# Redesigning a nanobody against a bacterial ribbon-helix-helix protein

The starting design is a nanobody modelled against the helices and C-terminal tail of a bacterial ribbon-helix-helix domain-containing protein. All structures and binding effects here come from computation, not experiment.

Target: MLTTTRFLPPEAVMCDIYASTDPSLYQSVARSVRIGGVVTSIKVERHFWQILEDIAAEGGLSLPQFLTQLHDEVIERRGEIGNFASLLRVVCATYLNRQLKP

Starting nanobody: QVQLQESGGGLVQPGGSLRLSCAASGSIFVLYRMGWYRQVPGKERELVATIVGRRNTDFADSARGRFTISRGNAKNTVYLQMNNLKPEDTAVYYCWSQPILDEDDETWGQGTQVTVSS

A model of the two together, with the target as the first chain:
């Protein structure tokens, strides 16, 4: 639908894009997820959950499988997990950025 | 640590085909850029093809149109299908991986020889 906004003044196009953003996308959502046999509560914005599900599906994994493998790899590389929610947001951003760059 | 094992190299006549396989272990395959480089003795390794995810592929000009790269997610395996092979494709082919979160942490396989000669 963004291409049809070409008939609007530039300022109106920016306002329409901003105003049409679904507020639920930045609603924080806590999910209980089984990571390696332990139920863990993770809280990130709904939009990031959608992206994480897309990443897992691209890898042929369920979301819990993806999160478990990511968790295990981070511990293997760094020795600790740290702020997992923050890491998940960075993973989403990096993954999307790689799809735009070779 | 990621471990990479190549297979599928060999001797083939010009115009022939080979399929290289690279088995990766210890990784979240979808979060890695994977690919193939090749090296002729006395020269630097050169890129042949890369893949991110299932479909984001890139090729060197020398490979474009003749080679395809694909990823078998269930087995953490990357394939390079090489068609219409030419003598100048003769080289050691290396599987390569690079985490998208840490581009300096690349890993190389042991290499597999491809020889194209009549």
């Amino acid at each position: 639908m963004l291409t049809t906004t070409r008939f609007l003044p530039p300022e109106a196009v920016m306002c329409d894009i901003y105003a049409s953003t679904d507020p639920s996308l930045y609603q924080s959502v806590a999910r209980s997820v089984r990571i390696g046999g332990v139920v863990t509560s993770i809280k990130v914005e709904r939009h990031f959950w959608q992206i994480l599900e897309d990443i897992a599906a691209e890898g042929g994994l369920s979301l819990p499988q993806f999160l478990t493998q990511l968790h295990d790899e981070v511990i293997e590389r760094r020795g600790e997990i740290g702020n997992f929610a923050s890491l998940l947001r960075v993973v989403c951003a990096t993954y999307l950025n790689r799809q735009l760059k070779p | 640590q990621v471990q990479l094992q190549e297979s599928g190299g060999g001797l083939v006549q010009p115009g022939g085909s080979l399929r290289l396989s690279c088995a990766a272990s210890g990784s979240i395959f979808v979060l890695y850029r994977m690919g193939w480089y090749r090296q002729v003795p006395g020269k630097e390794r050169e890129l042949v093809a890369t893949i991110v995810g299932r479909r984001n592929t890139d090729f060197a000009d020398s490979a474009r149109g003749r080679f395809t790269i694909s990823r078998g997610n269930a087995k953490n395996t990357v394939y390079l299908q090489m068609n219409n092979l030419k003598p100048e494709d003769t080289a050691v082919y290396y599987c390569w991986s690079q985490p998208i979160l840490d581009e300096d942490d690349e890993t190389w396989g042991q290499g597999t020889q491809v020889t194209v000669s009549s």

Residues are numbered sequentially along each chain, not by an antibody scheme. The nanobody's CDR1 lies against a largely hydrophobic helical surface that includes the target's Ile55, Phe66, Leu70 and Val91. CDR2 reaches target Glu58 and Arg98, while CDR3 covers Thr94 and Tyr95 and forms salt bridges with Arg77 and Arg98. Each mutant changes one nanobody residue in the current lead, the best design so far.

1. Val52Thr changes a CDR2 valine that only grazes target Arg98. It is expected to raise affinity greatly, and becomes the current lead. The threonine hydrogen-bonds to target Gln99 and rests against Pro102. Nearby, the binder's Arg54 moves from target Glu58 toward Tyr95 and Gln99, and its Arg55 pairs with Glu58. Threonine keeps valine's shape while adding a hydroxyl, which probably suits the polar tail.

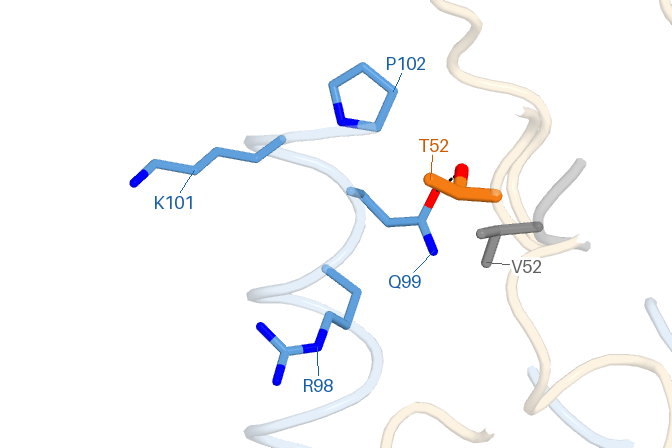
Val52Thr near target Arg98, Gln99, Lys101 and Pro102, with the old side chain gray, the new one orange and target residues blue. Here and below, any dashes link polar atoms that lie close in one sampled model; the text counts only contacts that most of the models share.

2. Thr57Val alters a CDR2 threonine at the fringe of target Pro102. Make this swap and predicted binding drops sharply. The mutant cannot be placed reliably on the target. So faint a contact does not explain the loss, though the hydroxyl may help hold the loop in shape.

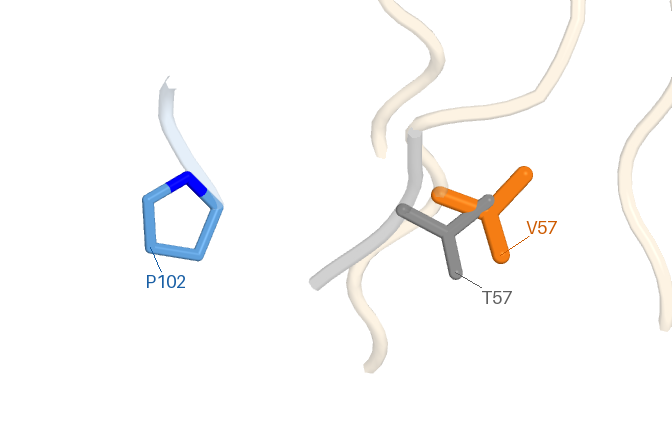
Thr57Val beside target Pro102.

3. Tyr32Trp replaces a CDR1 tyrosine that hydrogen-bonds to target Glu73 and Arg77. Relative to the current lead, it is predicted to bind worse. Tryptophan merely brushes Glu73, and some CDR3 packing is lost too. The likely cause is the missing hydroxyl, which can both donate and accept hydrogen bonds between these oppositely charged residues.

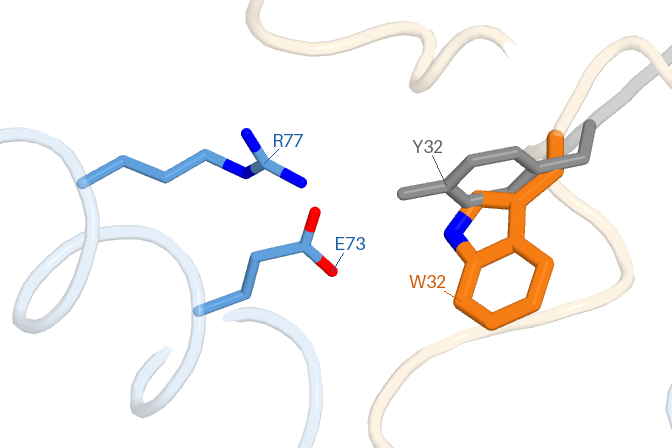
Tyr32Trp with target Glu73 and Arg77.

4. Arg33Tyr removes a CDR1 arginine that leans on target Pro102, close to the like-charged Arg98. In the model it behaves much like the current lead and is not kept. Tyrosine makes only glancing contact with target Thr94, Gln99 and Lys101. Any relief from repulsion may be offset by lost packing.

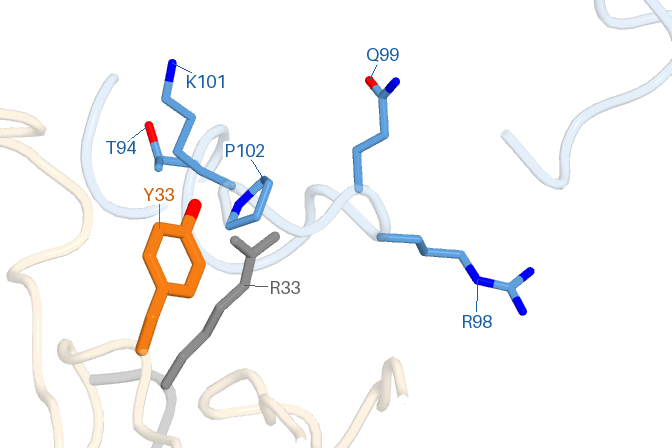
Arg33Tyr among target Thr94, Arg98, Gln99, Lys101 and Pro102.

5. Pro99Trp changes a CDR3 proline that has no consistent contact with the target. The substitution seems to help predicted binding and joins the current lead. The pose shifts, and the tryptophan hydrogen-bonds to target Glu73 while lying against Val74 and Arg77. Its broad ring probably covers helical surface that proline leaves unused.

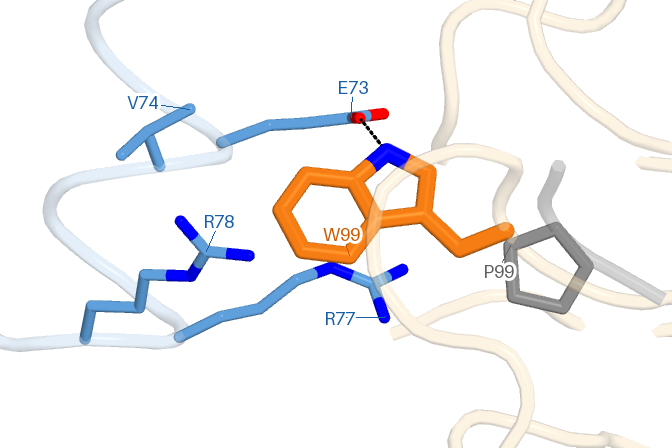
Pro99Trp with target Glu73, Val74, Arg77 and Arg78.

6. Asn56Asp puts a charge on a CDR2 residue that sits against target Arg98 and hydrogen-bonds to its backbone. It is expected to leave affinity about the same, so asparagine stays. Aspartate loses the hydrogen bond and forms no salt bridge in return, suggesting that this contact contributes little.

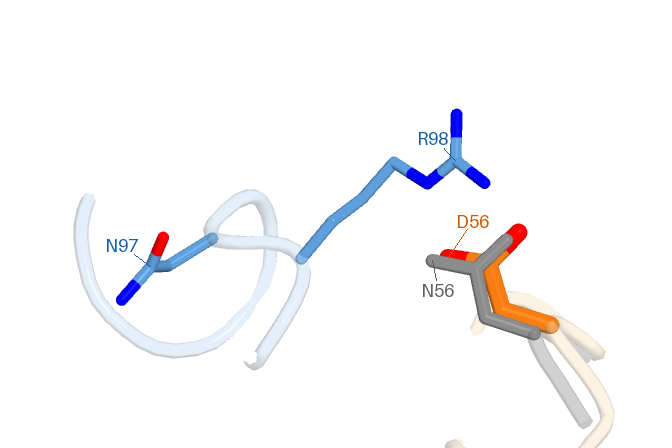
Asn56Asp near target Asn97 and Arg98.

7. Ile28Phe enlarges a CDR1 residue nestled among target Phe66, Gln69, Leu70 and Glu73, with a backbone hydrogen bond to Glu73. With this change, computed binding falls steeply. Phenylalanine meets the same neighbors, but the backbone bond disappears and the binder's Trp99 leaves target Val74. These differences need not explain the drop; the rigid ring may simply fit poorly.

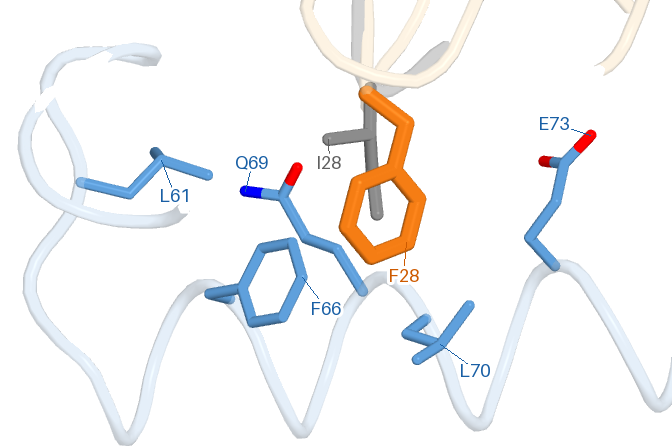
Ile28Phe among target Leu61, Phe66, Gln69, Leu70 and Glu73.

8. Asp102Gln neutralizes a CDR3 aspartate that skims target Arg78. The prediction is that it binds about as well as the current lead, which stands. Glutamine is equally peripheral, so the negative charge appears to do little here.

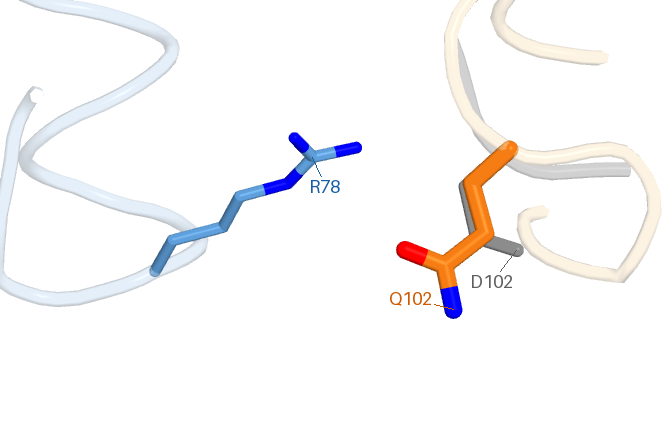
Asp102Gln beside target Arg78.

9. Trp99Arg replaces the CDR3 ring that contacts target Glu73, Val74 and Arg77. This mutant is modelled as a weaker binder. Arginine forms a salt bridge with Glu73 but also sits against the positive Arg77. The pose shifts, and the binder's Tyr32 loses its hydrogen bond to Arg77. Repulsion and poorer packing plausibly outweigh the new ion pair.

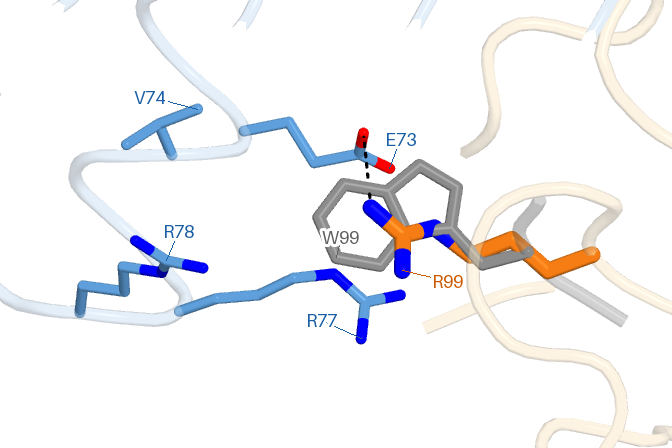
Trp99Arg with target Glu73, Val74, Arg77 and Arg78.

10. Trp99Ala trims the same tryptophan, with its hydrogen bond and packing, to a methyl group. This seems to hurt predicted binding, and tryptophan stays. Like the original proline, alanine makes no lasting contact. That suggests the earlier gain comes from the ring itself rather than from removing proline.

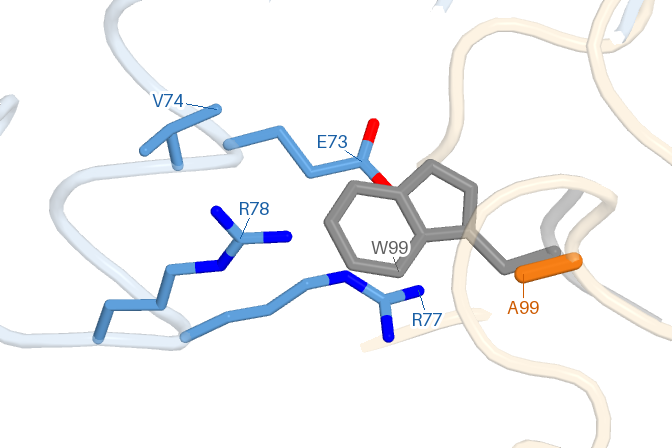
Trp99Ala near target Glu73, Val74, Arg77 and Arg78.

11. Asp105Gly removes a CDR3 side chain that forms a salt bridge with target Arg77. It is expected to leave affinity essentially intact and is not adopted. Glycine has no persistent contact, so the bridge looks dispensable, perhaps because water competes for both charges.

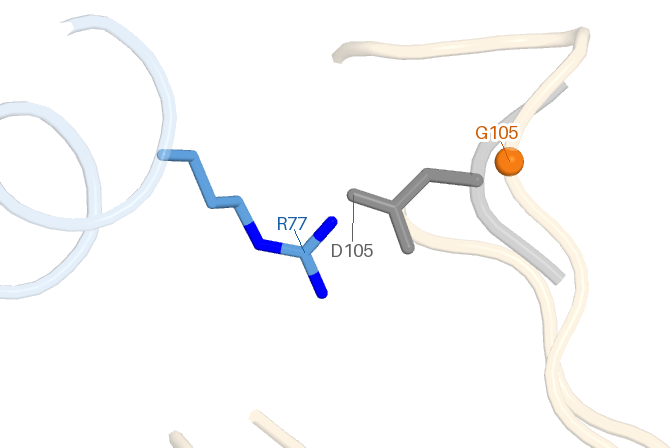
Asp105Gly beside target Arg77.

12. Glu103Asp shortens a CDR3 glutamate that now just reaches target Lys101. Make this change and predicted binding stays put, as does the current lead. Aspartate falls out of regular contact, probably with little to lose.

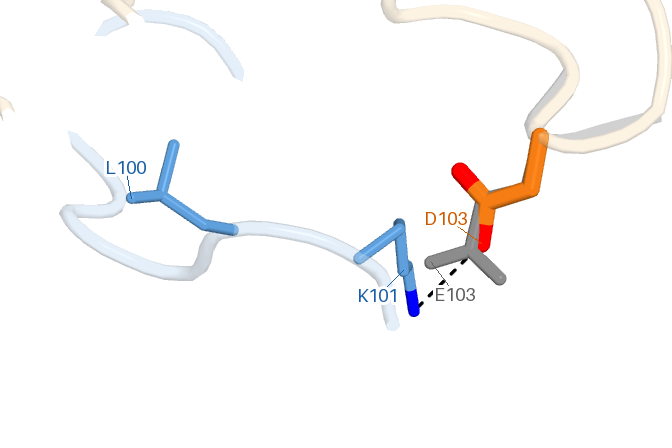
Glu103Asp near target Leu100 and Lys101.

13. Ile28Leu reshapes the CDR1 side chain lodged among target Phe66, Gln69, Leu70 and Glu73. It is predicted to bind better than the current lead and replaces it. Leucine keeps those neighbors, while the binder's Gln1, Ser27 and Val30 gain contacts with target Glu73, Gln69 and Ile55, respectively. It loses the same backbone bond and Trp99 contact as phenylalanine, so shape is the likelier difference: leucine's branching may let CDR1 settle more snugly.

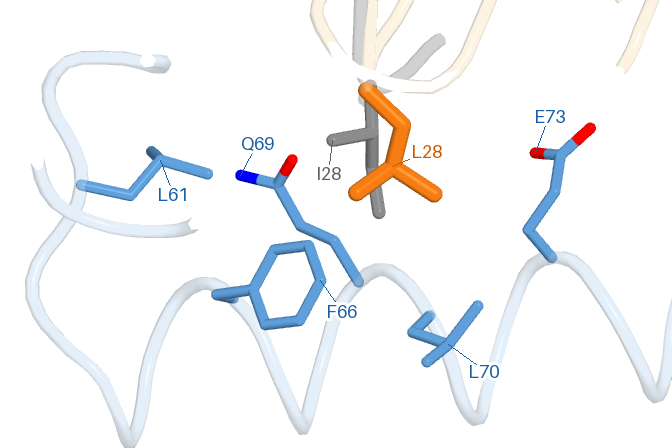
Ile28Leu among target Leu61, Phe66, Gln69, Leu70 and Glu73.

14. Asp105Gln takes the charge out of the salt bridge to target Arg77. The mutant is modelled as equivalent to the current lead and is set aside. Glutamine hydrogen-bonds to Arg77 instead, another sign that charge is optional here.

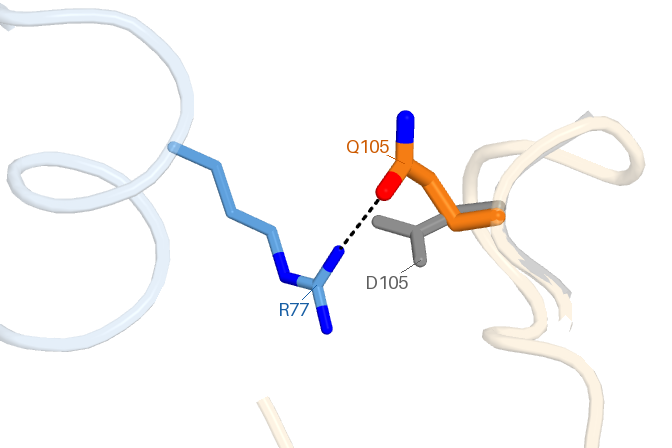
Asp105Gln with target Arg77.

15. Glu103Leu puts a hydrophobic side chain in place of a glutamate that no longer holds any target contact. It seems not to matter for predicted binding, so glutamate remains. Leucine only grazes target Lys101 and apparently finds little surface to bury.

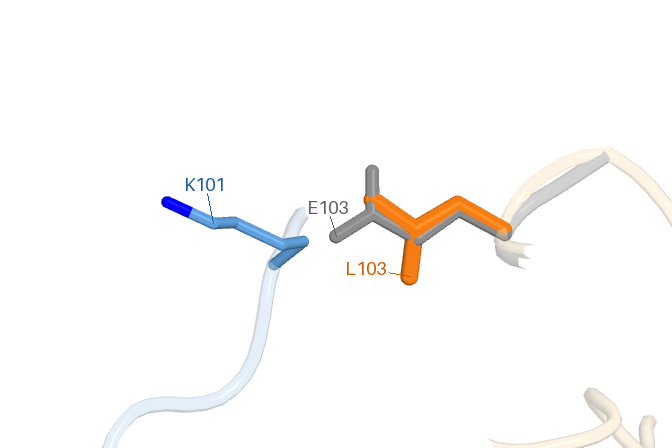
Glu103Leu beside target Lys101.

16. Asp105Glu lengthens the acid paired with target Arg77. It is expected to leave affinity much as it is, and is not carried forward. The salt bridge survives, but as glycine and glutamine are also tolerated, it probably adds little.

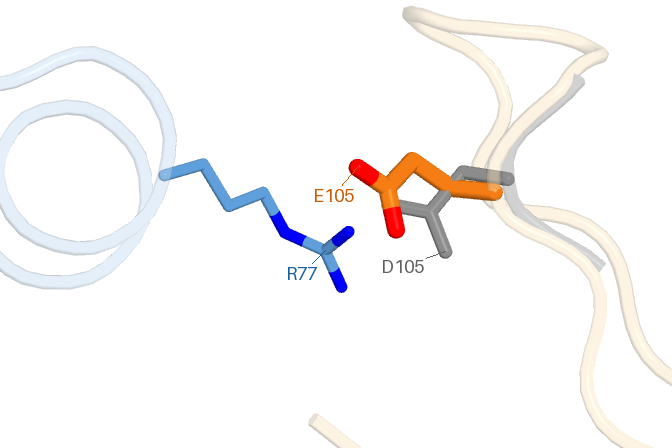
Asp105Glu with target Arg77.

The best design overall is Ile28Leu/Val52Thr/Pro99Trp, which has a confidently modelled interface and is predicted to bind far better than the start.

Final nanobody: QVQLQESGGGLVQPGGSLRLSCAASGSLFVLYRMGWYRQVPGKERELVATITGRRNTDFADSARGRFTISRGNAKNTVYLQMNNLKPEDTAVYYCWSQWILDEDDETWGQGTQVTVSS

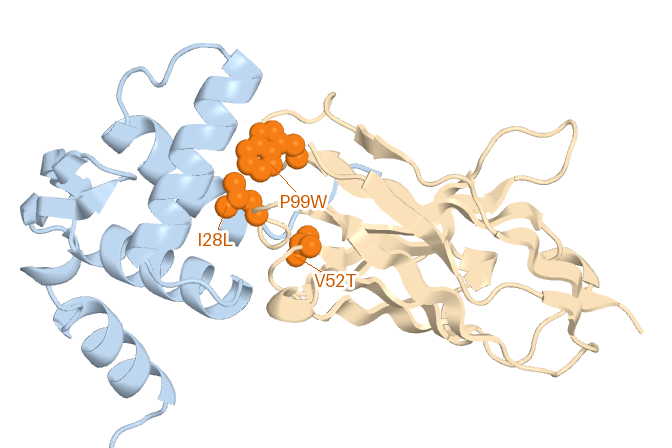
The final complex, with the target pale blue, the nanobody pale orange and side chains that differ from the start as orange spheres.

For this target, the predictions favor close packing along the helices, supported by uncharged polar groups. Binder position 28 does best with leucine against target Phe66 and Leu70. Position 99 favors tryptophan, which ends up against target Leu70, Glu73 and Arg77. The binder's Val30, Leu31, Ile100 and Leu101 complete the hydrophobic surface, though none is varied here.

The predictions also favor hydroxyl-bearing side chains at three binder positions: tyrosine at 32, facing target Arg77, and threonine at 52 and 57, near the tail. Thr52 rests against target Leu100 in the final model, so its early hydrogen bond may not be the whole explanation.

The substitutions to avoid are phenylalanine at 28, tryptophan at 32, valine at 52 or 57, and small or positively charged residues at 99. Changing charges at binder positions 33, 56, 102, 103 and 105 makes little predicted difference, even where it breaks a salt bridge.